# Editing a nanobody against a Hydrogenophaga META domain protein

The target, a META domain-containing protein from Hydrogenophaga: MPLSDPIPPVRRLLLALGTCLTLAACATSQAVPPLAGSEWRLSHINDDAVLAHPPATLVFGADGRLSGHGTCNRFTASYRLDSDRLTIGPVAATRIGCPGPVGQQENRYLQALQGAAQVRQQDGGLLIRSDSPAAVLRFVPARP

The starting binder, a 112-residue nanobody: EVQLVESGGGLVQAGGSLRLSCVASGITIEDDLLAWYRQPPGNERDWVATIYEGDTYYADSVKGRFTVSRDNAKNTLYLQMNSLEPEDTATYYCWDYNHEIWGQGTLVTVSS

The predicted pose of the binder on its target:
């Protein structure tokens, strides 16, 4: 007659303290968003603030197309991005008359875009450096 | 409904004057870049005048004769046209660059 020893009732106090939730607390690193699909508003050409109304804009299409407003006229171009190197194809624009200082701004902007060589996202903004003509375009997000 | 509506066009003798109005509804034009354009019969639409933040700009062909102005309280853009010439005959349009909207136009005919 084998008496099996009765297993005593084991009270398990599981202190479920120390569940590692550290990943939920503050593991946020701010990655730079991809340029494709992004929309921008021109704020400066070199150190000169642009005319804000109407906005001059830049849209990076996911299909390798740039588009936007030069201030007066809509424009399109192709683009290629290799790291920080930006190449923009020929810029095609509508031909609504754009005289005076708004036309001067549009000409400066589109010429600098045509000569673009480098792009950088910094502090939530965008910089495009043009080599010919030498210029720096500064942008803010199209939506604040 | 967003729209710009021009008025004040008509038939006028050479040397005469007209004032065109462009009334905006559904938008506020305060602080907008605004312009007058004209389309002569059978021709392209030509720039006439622009107003931005109190500054005004004019095509050479109208400088000294035309004055663009804005009344923000009335949400209205004006074009005062003096010393009219037969070459000023056109349909006149207002344009809001910010909202990208044209008015329907008002015809000005200047007879010799």
């Amino acid at each position: 007659m084998p008496l099996s020893d009765p297993i005593p009732p084991v009270r398990r106090l599981l202190l479920a303290l120390g569940t590692c939730l550290t990943l939920a607390a503050c593991a946020t690193s701010q990655a730079v968003p991809p340029l494709a699909g992004s929309e921008w508003r021109l704020s400066h050409i070199n150190d000169d603030a642009v005319l804000a109304h109407p906005p001059a804009t830049l849209v990076f299409g996911a299909d390798g197309r740039l588009s936007g407003h030069g201030t007066c006229n809509r424009f399109t171009a192709s683009y290629r991005l290799d790291s920080d190197r930006l190449t923009i194809g020929p810029v095609a624009a509508t031909r609504i008359g754009c005289p005076g200082p708004v036309g001067q701004q549009e000409n400066r902007y589109l010429q600098a875009l045509q000569g673009a060589a480098q792009v950088r996202q910094q502090d939530g903004g965008l910089l495009i450096r043009s080599d010919s003509p030498a210029a720096v375009l500064r942008f803010v997000p199209a939506r604040p | 409904e967003v729209q710009l509506v021009e008025s004040g066009g008509g038939l006028v003798q050479a040397g005469g004057s007209l004032r065109l109005s462009c009334v905006a509804s559904g938008i506020t034009i305060e602080d907008d870049l605004l312009a007058w354009y004209r389309q002569p019969p059978g021709n392209e639409r030509d720039w006439v005048a622009t107003i931005y933040e109190g500054d005004t700009y004019y095509a050479d062909s109208v400088k000294g004769r035309f004055t663009v102005s804005r009344d923000n309280a009335k949400n209205t853009l004006y074009l005062q046209m003096n010393s009219l010439e037969p070459e000023d005959t056109a349909t006149y349009y207002c344009w809001d660059y910010n909202h990208e909207i044209w008015g329907q136009g008002t015809l000005v005919t200047v007879s010799s």

The site lay mostly on target loops, around Pro54 and Pro55, Thr71 and Cys72, and Arg95 to Gly100. His69 and Arg74 sat on strands, and Pro101 and Val102 in a helix. Numbering runs sequentially along each chain, without an antibody scheme.

All structures and binding effects here were computed rather than measured. Each trial was compared with the parent, the best design up to that point.

## Trial 1

The edits p.Asp32His + p.Thr50Ser + p.Tyr97Arg were predicted to be beneficial and were kept. The starting nanobody had no reliable pose, but now Arg97 in CDR3 lay against target Pro54, His69 and Cys72. It hydrogen-bonded to His69 and the backbones of Pro55 and Thr71. Ser50 in CDR2 bonded to the backbone of target Gly97 and touched Pro99, while His32 in CDR1 made no lasting contact. This trial alone could not apportion the credit.

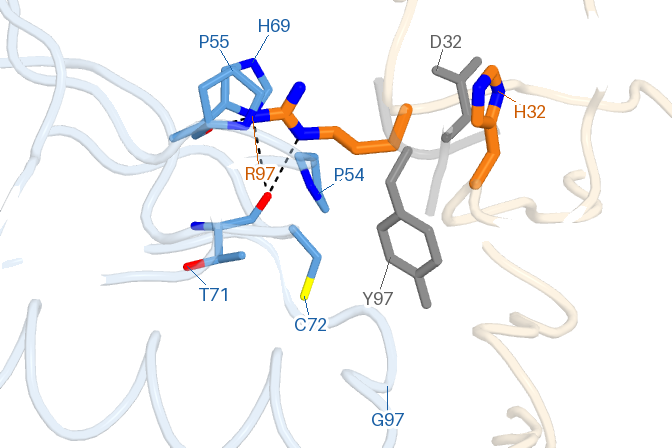
Binder edits p.Tyr97Arg + p.Asp32His near target Pro54, Pro55, His69, Thr71 and Cys72, with old side chains gray, new ones orange and target residues blue. In every panel, a dashed line is a polar contact in that particular model; the text follows the consensus of the predictions, so the two can differ.

## Trial 2

With p.Asp55Leu + p.Asn98Gln, the nanobody was predicted to bind more weakly. Binder Asp55 had grazed target Pro99, Gly100 and Pro101, and binder Asn98 had rested on target Pro54. The variant could not be placed reliably, and either edit could have been responsible.

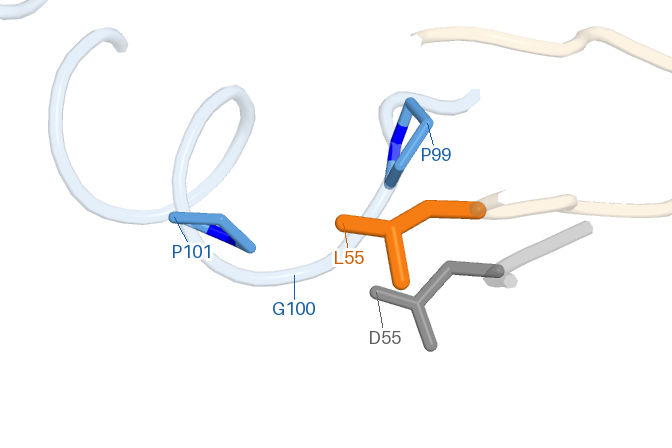
Binder edit p.Asp55Leu beside target Pro99, Gly100 and Pro101.

## Trial 3

The pair p.Asp31Gly + p.Tyr57Glu made a far better predicted binder, which became the parent. Position 31 in CDR1 had no stable contact before or after. In CDR2, Tyr57 had covered target Gly97, Cys98 and Pro99; Glu57 kept Gly97 and Pro99, and binder Asp55 settled against target Gly100. A slimmer side chain may have let the loops fit together better, but neither edit was tested alone.

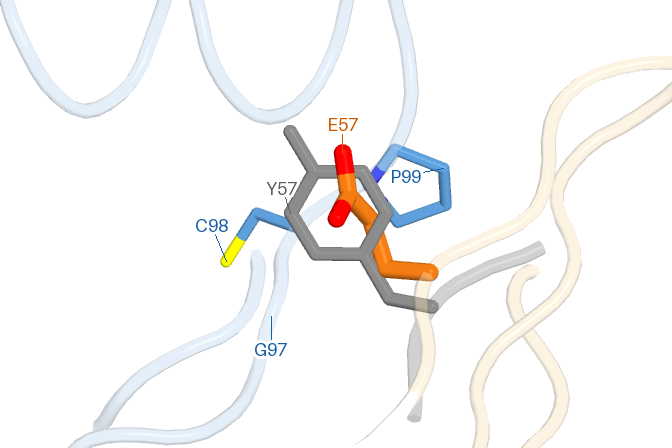
Binder edit p.Tyr57Glu beside target Gly97, Cys98 and Pro99.

## Trial 4

On its own, p.Leu33Met was predicted to be strongly deleterious. Leu33 in CDR1 had nestled against target Pro54, Cys72 and Pro99, and methionine left no dependable pose. Both are hydrophobic, so this patch may need a compact, branched side chain rather than a long, flexible one.

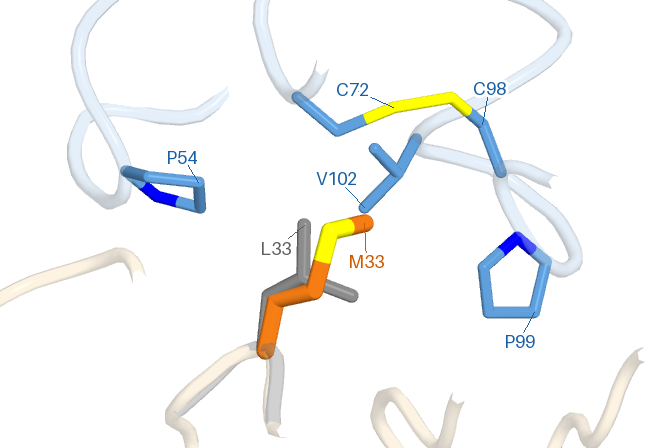
Binder edit p.Leu33Met, laid onto the parent's pose, near target Pro54, Cys72 and Pro99.

## Trial 5

The reversion p.Arg97Tyr underperformed in silico by a wide margin. Arg97 had bonded to target Pro55, His69 and Thr71, whereas the tyrosine variant had no convincing pose. Arginine's guanidinium group can donate several hydrogen bonds at once, which a single hydroxyl cannot replace. This suggested that Arg97 had contributed to the gain in trial 1.

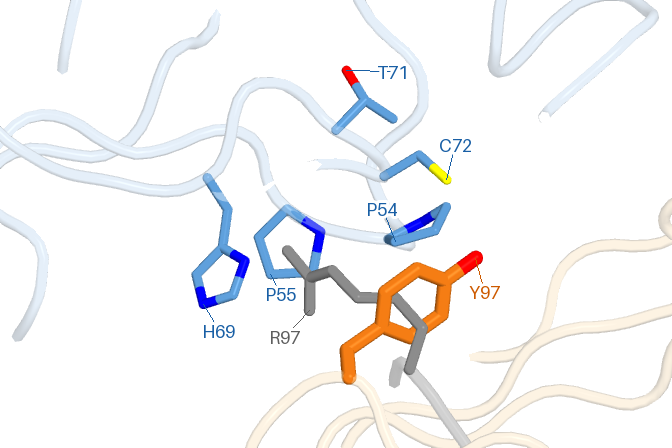
Binder edit p.Arg97Tyr among target Pro54, Pro55, His69, Thr71 and Cys72.

## Trial 6

The nanobody carrying p.Arg97Gly was predicted to bind much more weakly. Glycine removed the side chain that had reached target His69 and the nearby backbone, and again no reliable pose emerged. Tyrosine's bulk was therefore unlikely to be the whole problem in trial 5; arginine itself seemed to matter.

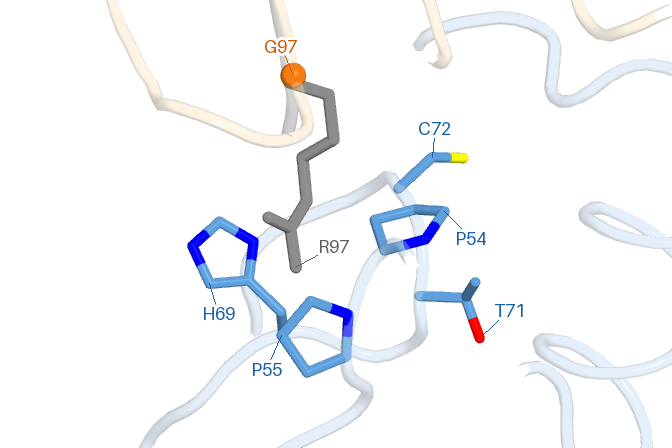
Binder edit p.Arg97Gly, laid onto the parent's pose, near target Pro55, His69 and Thr71.

## Trial 7

Combining p.Arg97Tyr + p.Asn98Gly gave a much poorer predicted binder. The edits replaced two CDR3 residues that had leaned on target Pro54, and the complex could not be modelled with confidence. Any flexibility added by glycine did not make up for the missing arginine.

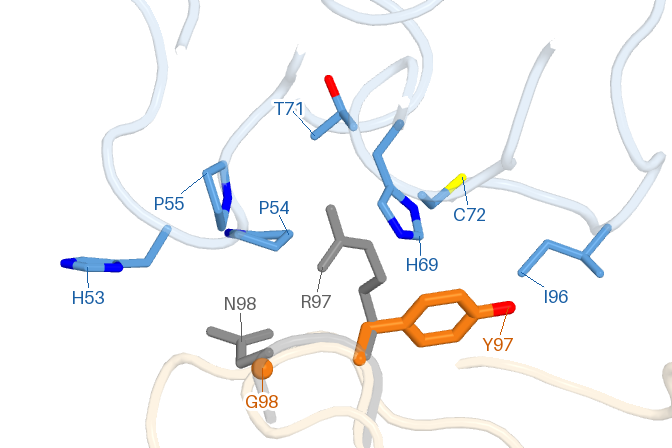
Binder edits p.Arg97Tyr + p.Asn98Gly, laid onto the parent's pose, near target Pro54, Pro55 and His69.

## Trial 8

The edit p.Ile51Arg outperformed the parent in silico and was carried forward. Both residues at this CDR2 position only brushed target Pro99. Binder Arg97 lost its contact with target Cys72, and binder Glu100 lost its hydrogen bond and packing with target His69. The contacts did not explain the gain.

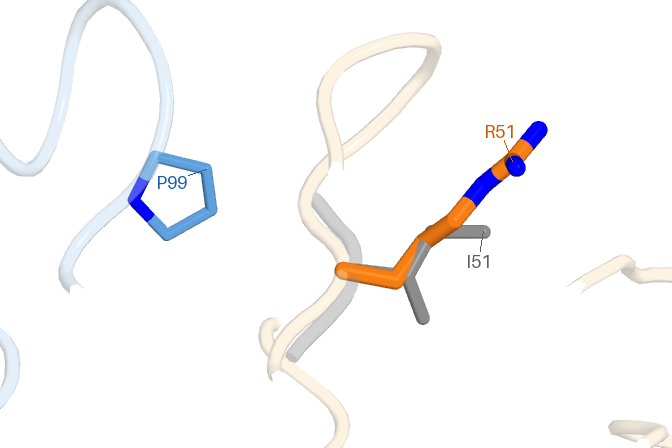
Binder edit p.Ile51Arg near target Pro99.

## Trial 9

Together, p.Asp55Glu + p.Glu100Lys were predicted to be highly deleterious. Binder Asp55 had sat against target Pro99 and Gly100, and binder Glu100 in CDR3 had skimmed target His69. No trustworthy pose remained. Lysine may have been repelled by nearby target Arg74, although the longer side chain at 55 could also have interfered.

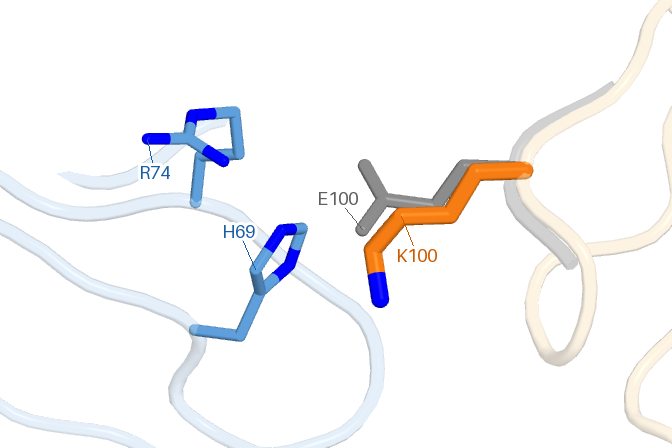
Binder edit p.Glu100Lys, laid onto the parent's pose, near target His69 and Arg74.

## Trial 10

Predicted binding was far weaker with p.Ser50Val + p.Arg97Gly. Val50 touched target Ile96, Gly97 and Pro99 but lacked serine's hydrogen bond to the Gly97 backbone. The binder's new glycine made no stable contact, binder Leu33 lost target Pro99, and binder Asp55 lost Pro99 and Gly100. Since p.Arg97Gly alone had already been costly, valine's own effect remained unclear.

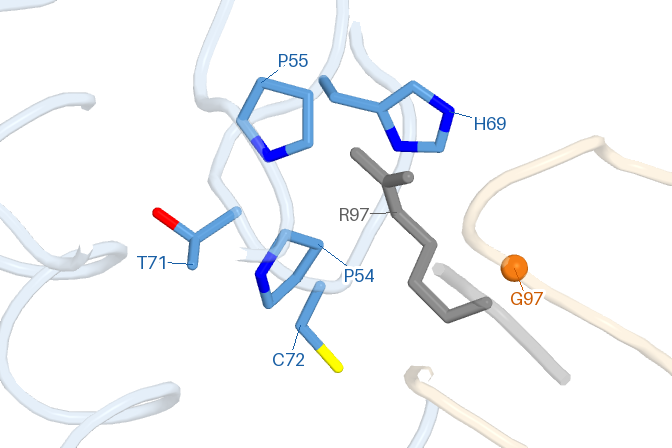
Binder edit p.Arg97Gly near target Pro54, Pro55, His69, Thr71 and Cys72.

## Trial 11

With p.Leu33Ile, the nanobody was predicted to bind more tightly, and it became the parent. Ile33 kept leucine's contacts with target Pro54 and Cys72 and traded Pro99 for Thr71 and Val102. Binder Glu100 also regained its hydrogen bond to target His69. Isoleucine branches closer to the backbone than leucine, and methionine does not branch at all, so shape probably distinguished the three.

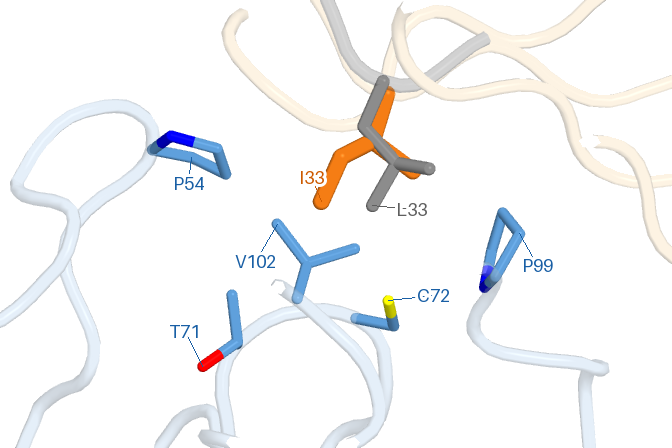
Binder edit p.Leu33Ile among target Pro54, Thr71, Cys72, Pro99 and Val102.

## Trial 12

Next, p.Asn98Leu yielded a poorer predicted binder. Leucine rested on target Pro54 as asparagine had. Next door, however, binder Arg97 regained target Cys72 while losing its hydrogen bond to the Pro55 backbone. Asn98 may have helped hold the arginine in position.

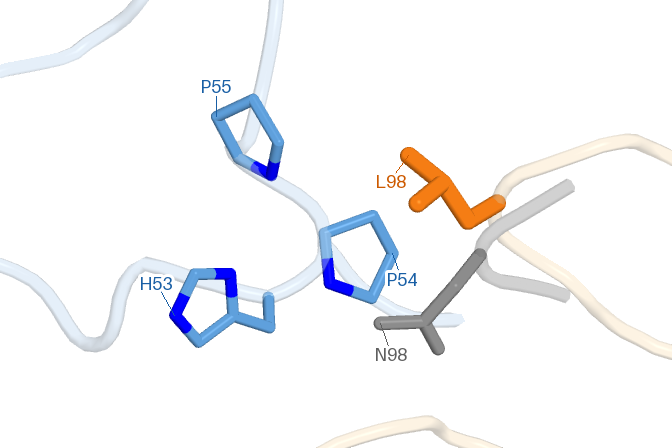
Binder edit p.Asn98Leu beside target His53, Pro54 and Pro55.

## Trial 13

The triple edit p.Arg51Asn + p.Tyr52Val + p.Arg97Ser greatly underperformed in silico. In the parent, Arg51 had grazed target Pro99, Tyr52 had lain against Pro101 and Val102, and Arg97 had made its three hydrogen bonds. The variant had no reliable pose. Losing Arg97 might have been enough, but the effects could not be separated.

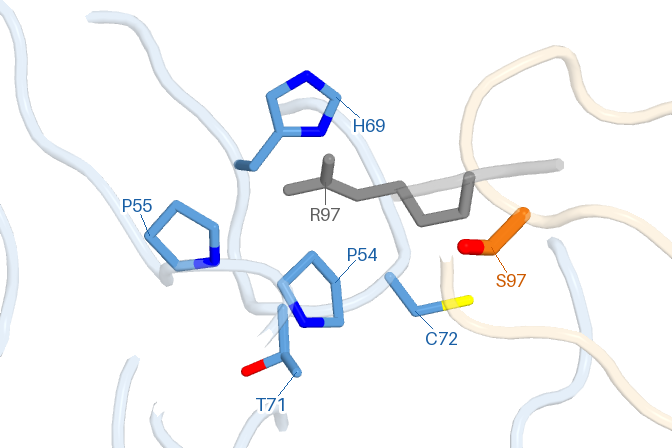
Binder edit p.Arg97Ser near target Pro54, Pro55, His69, Thr71 and Cys72.

## Trial 14

The edit p.Arg51Leu was predicted to be neutral, so Arg51 stayed. Leucine, like arginine, made only glancing contact with target Pro99. The gain in trial 8 thus probably did not depend on positive charge. Removing isoleucine may have mattered more, perhaps through the conformation of CDR2.

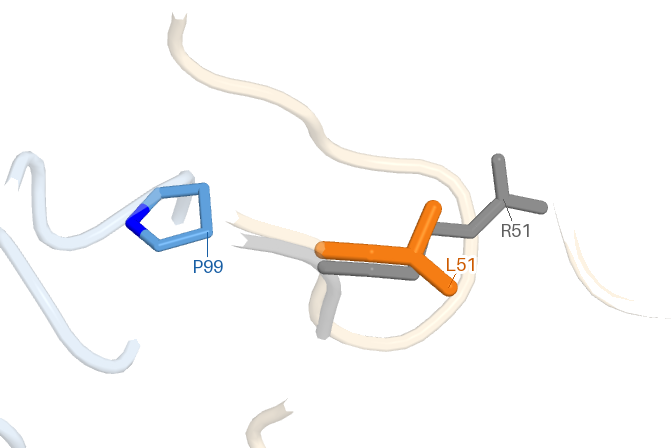
Binder edit p.Arg51Leu near target Pro99.

## Trial 15

Predicted binding fell sharply with p.Tyr52Ala. The CDR2 tyrosine had covered target Pro101 and Val102, whereas alanine touched only Pro99. Binder Ile33 lost target Thr71 and binder Ser50 lost Pro99, and a new hydrogen bond from binder Glu57 to the target Cys98 backbone did not compensate. Aromatic rings pack well against proline, and a methyl group was probably too small to substitute.

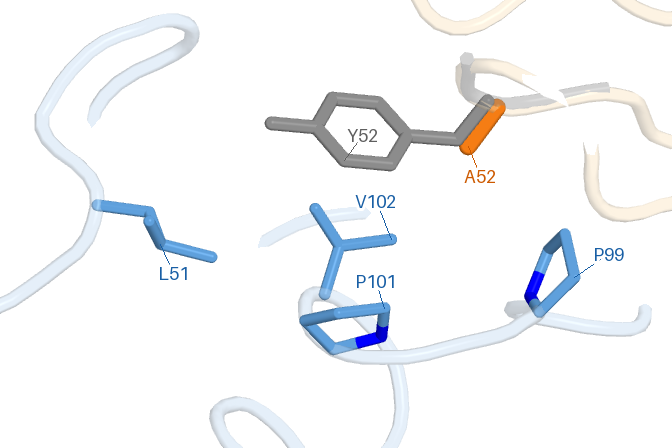
Binder edit p.Tyr52Ala near target Leu51, Pro99, Pro101 and Val102.

## The final design

The best design came from trial 11 and was a far better predicted binder than the start, with a confidently modelled interface. It carried p.Asp31Gly + p.Asp32His + p.Leu33Ile + p.Thr50Ser + p.Ile51Arg + p.Tyr57Glu + p.Tyr97Arg.

Its sequence: EVQLVESGGGLVQAGGSLRLSCVASGITIEGHILAWYRQPPGNERDWVASRYEGDTEYADSVKGRFTVSRDNAKNTLYLQMNSLEPEDTATYYCWDRNHEIWGQGTLVTVSS

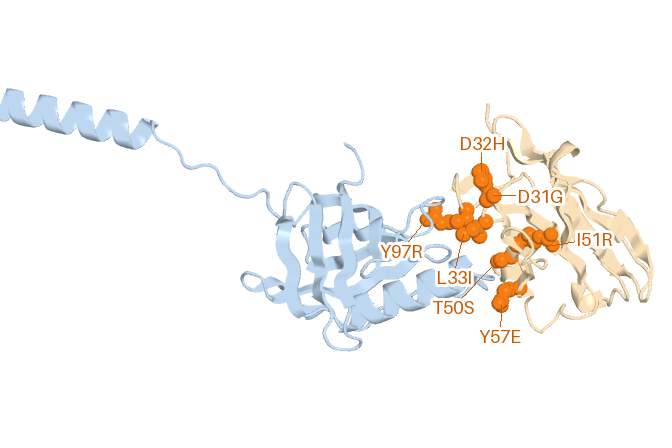
The final complex, with the target pale blue, the binder pale orange and side chains that differ from the start as orange spheres.

## What this target wants

The predictions favored arginine at binder position 97, bonding to target His69 and the Pro55 and Thr71 backbones. They also favored a branched hydrophobic residue at 33, ideally isoleucine, and tyrosine's large ring at 52 against target Pro101 and Val102. Asparagine was preferred over leucine at 98.

Other modelled contacts were not tested singly. Binder Ser50, Asp55 and Glu57 lined the target's Gly97 to Gly100 loop, framework Tyr37 and Trp47 met target Ile96, and binder Glu100 bonded to target His69 and formed a salt bridge with Arg74.

The predictions argued against replacing the binder's Arg97, shrinking Tyr52 to alanine or putting methionine at 33, and less certainly against reversing the charge at 100.